Student: The target is an Xcc1710-like domain-containing protein from Pseudomonadota: MKLHLHSDAGQPLFTGYGADHVLINDRRYESGLLLTPAGVEPAPWADARFETLVAAHFEWIAGHDLDILLFGTGTRLRFPHPALTRALVEARIGLEVMDIGALCRTYNILAGEGRQVGAAVLIEAG

The starting design is an antibody Fv, numbered sequentially along each chain: VH: QVQLVQSGAEVKKPGASVKVSCKAFGYTFTKYIMHWVRQAPGQGLEWVGWIILNKDLTNYAQKFQGRVTMTRDTSISTAYMELSRLRSDDTAVYYCARLNPTTIHFDIWGQGTMVTVSS VL: DIQMTQSPSSVSASVGDRVTIACRASESIYIYVNWYQQRPGKAPQLLIYAASKLASGVPSRFSGSGSGTDFTLTINSLQPEDFATYYCQQLYTSPPTFGGGTKLEIK

In silico complex, binder last:
Amino acid sequence: MKLHLHSDAGQPLFTGYGADHVLINDRRYESGLLLTPAGVEPAPWADARFETLVAAHFEWIAGHDLDILLFGTGTRLRFPHPALTRALVEARIGLEVMDIGALCRTYNILAGEGRQVGAAVLIEAG
Amino acid sequence: QVQLVQSGAEVKKPGASVKVSCKAFGYTFTKYIMHWVRQAPGQGLEWVGWIILNKDLTNYAQKFQGRVTMTRDTSISTAYMELSRLRSDDTAVYYCARLNPTTIHFDIWGQGTMVTVSS
Amino acid sequence: DIQMTQSPSSVSASVGDRVTIACRASESIYIYVNWYQQRPGKAPQLLIYAASKLASGVPSRFSGSGSGTDFTLTINSLQPEDFATYYCQQLYTSPPTFGGGTKLEIK
């Protein structure tokens, strides 16, 4: 899926997605990642499946300067066990869980508004 | 060389406090979570808590709530654990350990700090 | 909290023997078990992570297996340096928890 955006200087945004990838500023990524206004960051969940997520993954996210985390569970909506995400609550980071299409659109809106938002992308293909 | 170096042994009386330091070498200190683990003489390993070093954010084992404080000084790559209102059953070796967030294990341990609490 | 039950609490064995140590989680932890070796007076050292993956520099006589709730550490052809205490640990959820330990002694 391609996203129709007006490219602004310097800010990374989602420009497309599929079952096995996302596009950020037209660059293809095929492993799990974190996108923030500062850019794309390799994630410790790069090769994880949903069922292999652990508390330490969310503890790692909690160390980032974010107000909101958008967590993309891929092509279908799935909810991490609350015991895994407690560090986000302690860090006062709001958590929103969504599929990949909603993630890409919501991130682009919030980042475009200047929010301290992160998008955690899970890619399970391969 | 990647390593964690802890402060030296301490002898304390009941009711006192102790502050153990853990200095990191050879890696980017703030990219990791630091855990603290203790071991009473002849006993197993017991988790005390963790600190997210980038953001002075902490989580403590229930048994230590209200008595333990974990802090850090990022300018000198040093984590601290302070335990107050010491009791004789706090006598233990206290370890700092780095969590590797990719492989999900404690890959680097400090040498340990013996804290003895006796009258 | 997830409890880790480790057995046996001690083993007597000779150089050259095979030893198996078991660890059971109180609920499924998938593969997130680590095994540590601790020599007297020293900090624990990682042997196995993710249930079965050997840490760098660990001899191939060590192996781990299991998933879900039941895990084992196996030491083939014991060497004199293997006489130590061994701990399993789960890191699926916080708080991390350890088994009670297995002391491996010379017979």

How does it sit on the target?

Tutor: All structures and binding effects here come from computation, with nothing measured in a laboratory. VH I33, W50 and I52 surround target E59, which takes hydrogen bonds from VH W50 and VL S94. VH N54 and K55 bond to the target backbone from A62 to H64. VH L57 lies against target E90 and A91, and VH P101 against target W60.

VH I104, VL Y32 and VL Y92 gather around target V54. VL Y92 also makes a backbone-to-backbone hydrogen bond with target A55, while VL Y30 bonds to target R49.

Student: The first step mutates VH I to R at position 52 and T to I at position 102. What happens?

Tutor: Predicted affinity decreases sharply. VH I52 rests against target E59 and A62, while VH T102 only grazes target P44. The mutant cannot be placed reliably, so crowding by the long, charged arginine is only a guess.

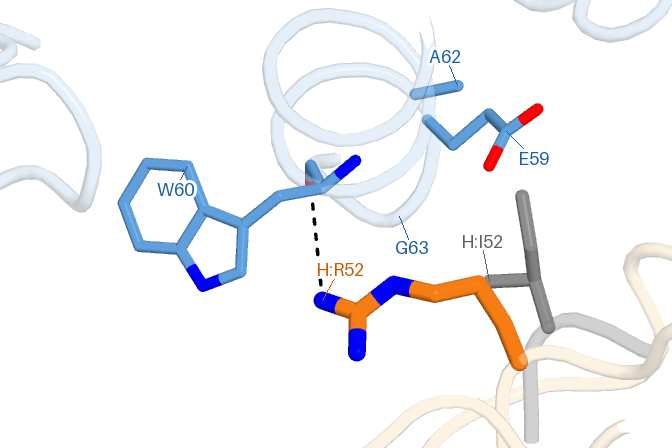
VH I to R at position 52 near target E59 and A62, with the old side chain gray, the new one orange and target residues blue. Throughout, dashed lines are the polar contacts of just the one model drawn; some don't hold up in repeat predictions, and the text doesn't count them.

Student: What about VH P to V at position 101 with T to P at position 102?

Tutor: That ranks lower than the starting design, which remains the current lead. VH V101 trades target W60 for P44, A56 and H57, and VH P102 settles against target P44. Proline restricts the backbone, so moving it may reshape CDR-H3 unfavorably.

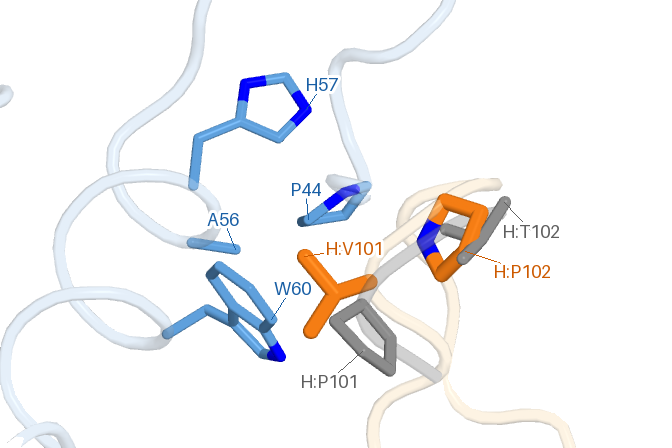
VH P to V at position 101 and T to P at position 102, with target P44, A56, H57 and W60.

Student: And VH K to L at position 31 with VL Y to D at position 30?

Tutor: The pair is predicted to diminish binding. VH residue 31 skims target W60 either way. VL D30 loses the tyrosine's bond to target R49 and most contact with T52. Its negative charge near target E51 may be unwelcome.

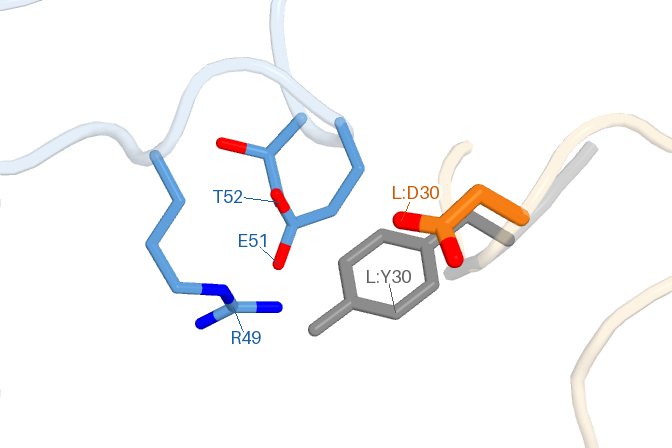
VL Y to D at position 30, with target R49, E51 and T52.

Student: How do VH L to M at position 57 and L to F at position 99 fare?

Tutor: The modelled interface deteriorates. VH M57 adds contact with target A87, and VH F99 presses closer to target A56. However, VH W50 loses its bond to target E59 and its contact with A87, suggesting that the new side chains disturb its fit.

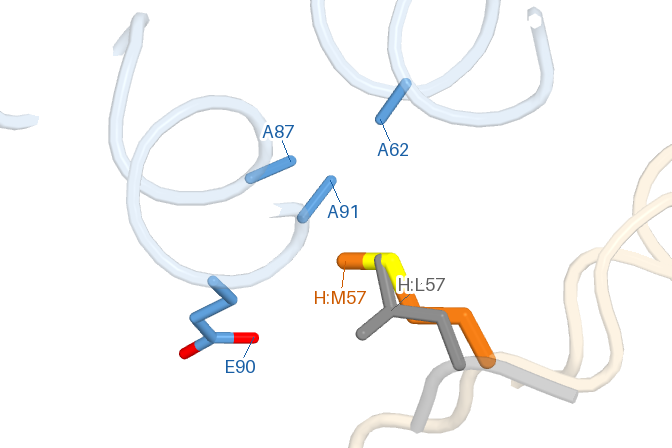
VH L to M at position 57, with target A87, E90 and A91.

Student: What about VH I to N at position 33 with VL S to Y at position 94?

Tutor: This design is predicted to bind more weakly. Both new residues hydrogen-bond to target E59, as does VH H35, but VH W50 no longer does. Extra partners for a carboxylate apparently need not compensate for disrupting its existing arrangement.

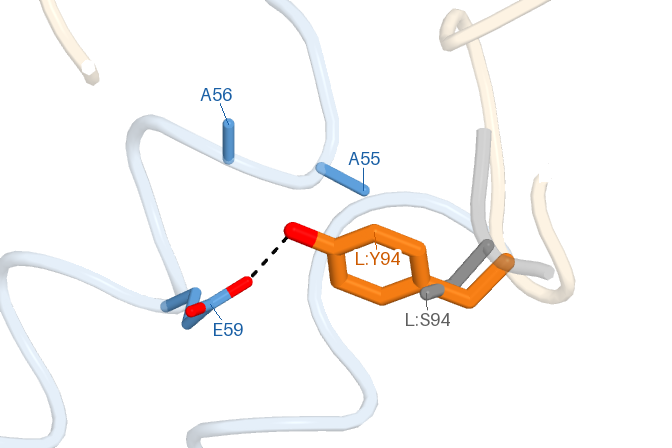
VL S to Y at position 94, with target A55, A56 and E59.

Student: And in VL, Y to F at position 30 with Y to D at position 32?

Tutor: The ranking hardly moves. VL F30 lies against target E51 and T52 without bonding to R49. VL D32 keeps contact with target V54 but loses the bond to T52's backbone. Both tyrosine hydrogen bonds seem dispensable, though neither mutation is kept.

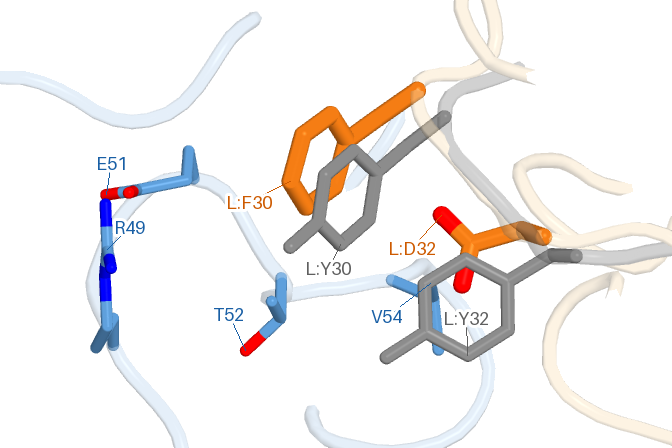
VL Y to F at position 30 and Y to D at position 32, with target R49, E51, T52 and V54.

Student: What comes of VH W to K at position 50, VH L to W at position 57 and VL Y to D at position 30?

Tutor: It ranks far lower. The original residues touch target E59 and A87, E90 and A91, and R49 and T52, respectively. Lysine could in principle pair with glutamate, but no dependable binding arrangement emerges, and the three effects cannot be separated.

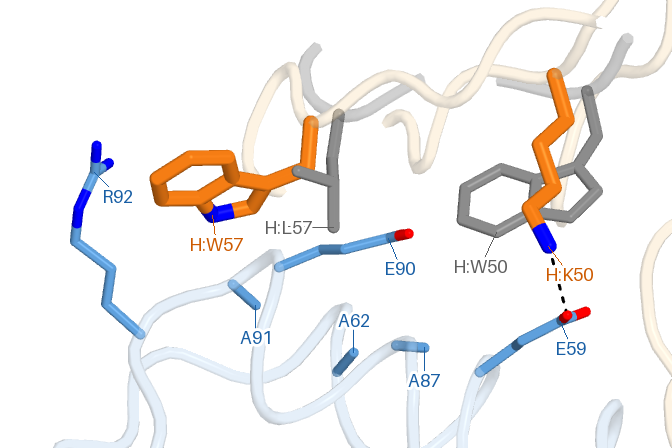
VH W to K at position 50 and L to W at position 57, with target E59, A87, E90 and A91.

Student: How about VH P to V at position 101 with VL T to L at position 93?

Tutor: Predicted affinity increases, making this the current lead. VH V101 reaches target P44 and this time retains W60. VL L93 nestles against target A83 and L84, where threonine only brushes A55 and L84. Added nonpolar contact at either site could explain the gain.

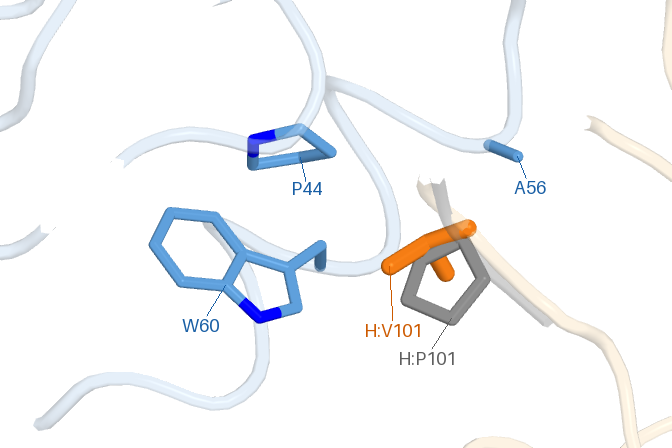
VH P to V at position 101, with target P44, A56 and W60.

Student: From there, what do VH L to G at position 57 and V to P at position 101 do?

Tutor: They are predicted to diminish binding. The restored proline still touches target P44 and W60, but glycine, lacking a side chain, gives up target A91 and most contact with E90. VH W50 and I52 exchange target E59 for E90, perhaps shifting into the gap.

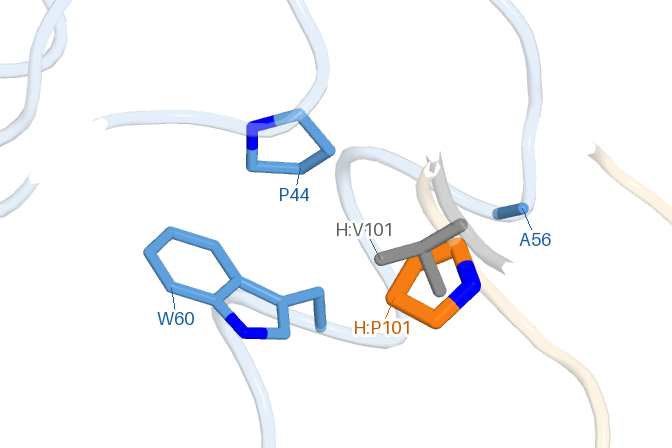
VH V to P at position 101, with target P44, A56 and W60.

Student: And in VH, I to R at position 33, T to I at position 58 and I to W at position 104?

Tutor: The modelled interface deteriorates badly. In the current lead, VH I33 meets target E59, VH I104 meets target V54, and VH T58 just grazes target E90. The mutant's placement is uncertain; two much larger side chains may simply not fit.

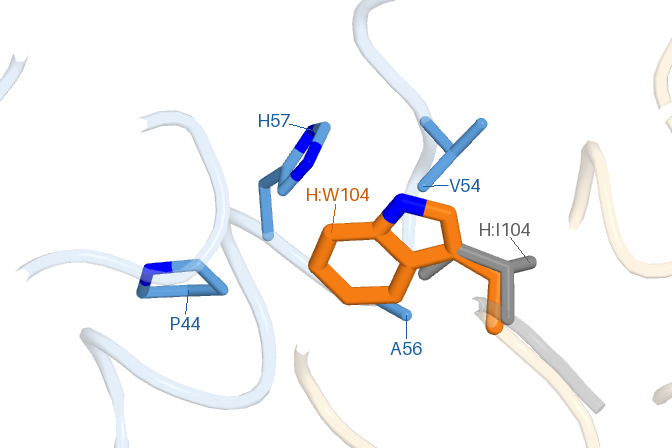
VH I to W at position 104, with target P44, V54, A56 and H57.

Student: What follows from VH L to R at position 57 with VL L to F at position 91?

Tutor: Predicted affinity decreases steeply. VH R57 bonds to the backbone of target A91 but leaves E90, and VL F91 makes only marginal contact. VL S94 regains a bond to target E59, yet VH W50, I52 and K55 lose interactions with target A87, E59 and A62, respectively. Arginine may be unsettling CDR-H2.

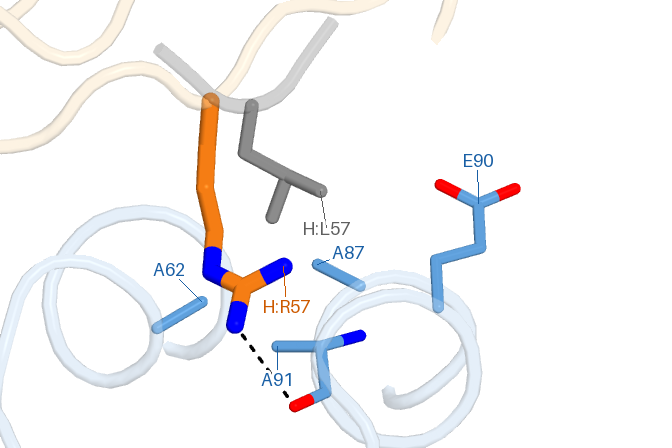
VH L to R at position 57, with target A62, A87, E90 and A91.

Student: What about VL Y to L at position 92 and L to Y at position 93?

Tutor: The swap ranks lower. VL L92 keeps target V54 and the backbone bond to A55 but loses L84, while VL Y93 preserves contact with target A83 and L84. VH L57 also loses target E90. The aromatic ring may be more useful at VL position 92.

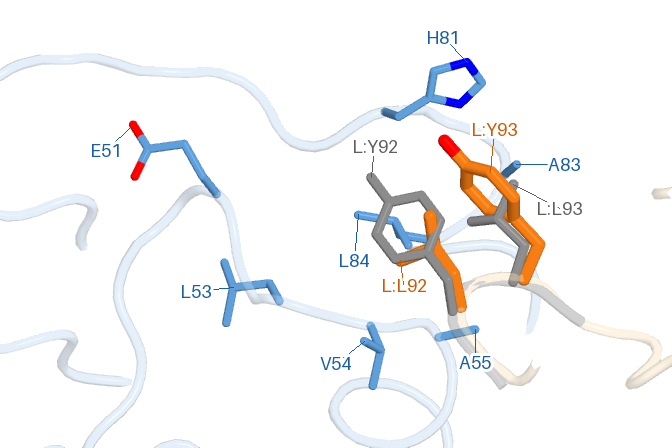
VL Y to L at position 92 and L to Y at position 93, with target V54, A55, A83 and L84.

Student: And VL Y to I at position 30 with L to V at position 93?

Tutor: Predicted binding is about the same, so the current lead stays. VL I30 loosens contact with target T52, VL V93 does likewise with target A83 and L84, and VH W50 loses its bond to target E59. The contacts do not explain why this is tolerated.

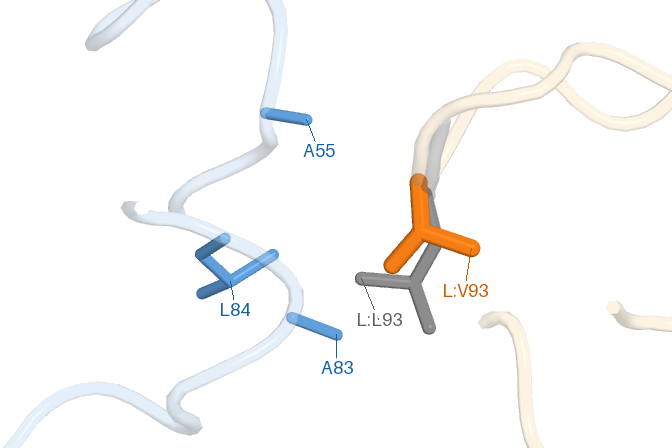
VL L to V at position 93, with target A55, A83 and L84.

Student: How does VL L to V at position 93 fare with P to Y at position 96?

Tutor: This design is predicted to bind more tightly and becomes the current lead. VL V93 fits against target A55 and A83. VL P96 has no consistent contact, whereas tyrosine reaches target E59, lying against it and supplying a hydrogen bond. That plausibly helps, though no step changes this position alone.

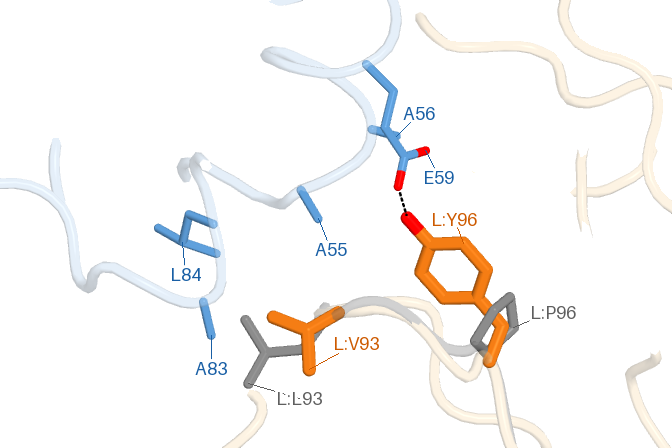
VL L to V at position 93 and P to Y at position 96, with target A55, E59 and A83.

Student: What about VH N to S at position 54 and T to S at position 102?

Tutor: It ranks about level, and neither mutation carries forward. VH S54 preserves the bond to target G63's backbone, and VH S102 still only skims target P44. VH V101 adds target A56, without evident benefit.

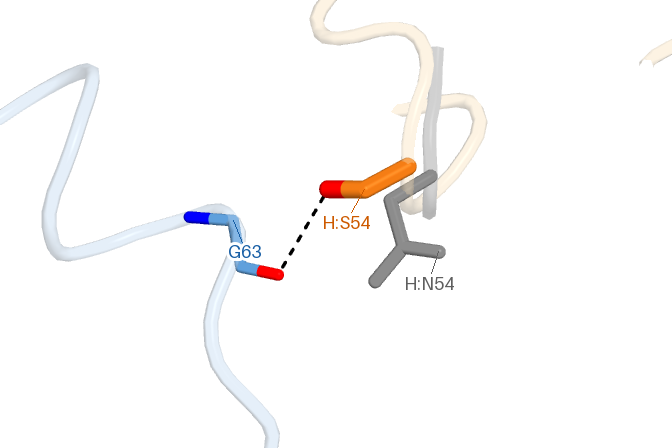
VH N to S at position 54, with target G63.

Student: And VH N to T at position 54, with VL Y to F at position 32 and S to P at position 94?

Tutor: The modelled interface improves, and all three are kept. VH T54 maintains the bond to target G63. VL F32 stays against target T52 and V54 without the hydroxyl's bond, VL P94 only brushes target A55 and E59, and VH V101 gains target A56. The contacts offer no clear cause, though proline might stiffen CDR-L3 usefully.

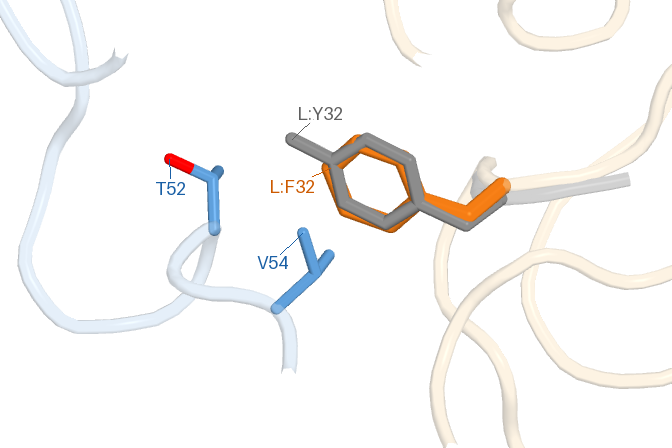
VL Y to F at position 32, with target T52 and V54.

Student: Which design is best overall?

Tutor: That one, which ranks far higher than the start and has a confidently predicted interface. It carries VH T54 and V101, plus VL F32, V93, P94 and Y96: VH: QVQLVQSGAEVKKPGASVKVSCKAFGYTFTKYIMHWVRQAPGQGLEWVGWIILTKDLTNYAQKFQGRVTMTRDTSISTAYMELSRLRSDDTAVYYCARLNVTTIHFDIWGQGTMVTVSS VL: DIQMTQSPSSVSASVGDRVTIACRASESIYIFVNWYQQRPGKAPQLLIYAASKLASGVPSRFSGSGSGTDFTLTINSLQPEDFATYYCQQLYVPPYTFGGGTKLEIK

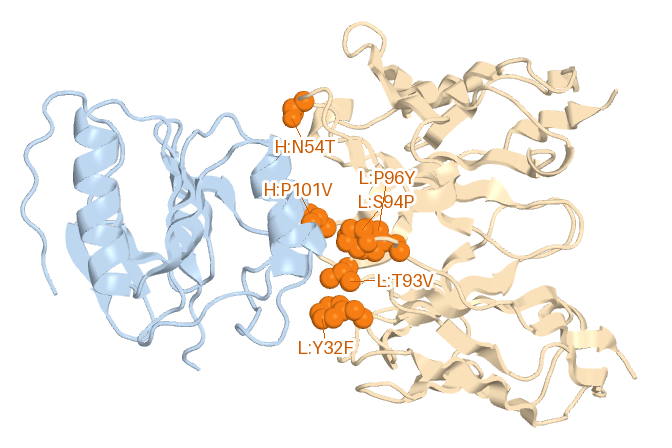
The final complex, with the target pale blue, the binder pale orange and side chains that differ from the start as orange spheres.

Student: So what does this target want from a binder?

Tutor: The predictions favor surrounding target E59 with aromatic hydrogen-bond donors, VH W50 and VL Y96, beside nonpolar VH I33. Target V54 suits hydrophobic cover from VH I104, VL F32 and VL Y92. Modest aliphatic side chains fit at VH 57 against target E90 and A91, VH 101 against target P44 and W60, and VL 93 against target A83. A small polar residue at VH 54, together with VH K55, secures the target backbone from A62 to H64.

Because mutations come in groups, individual preferences remain inferences. Still, the predictions disfavor designs with arginine or lysine at VH 33, 50, 52 or 57, despite the nearby target glutamates, and those with glycine at VH 57 or aspartate at VL 30. They generally favor adding contact while preserving the fit of CDR-H2.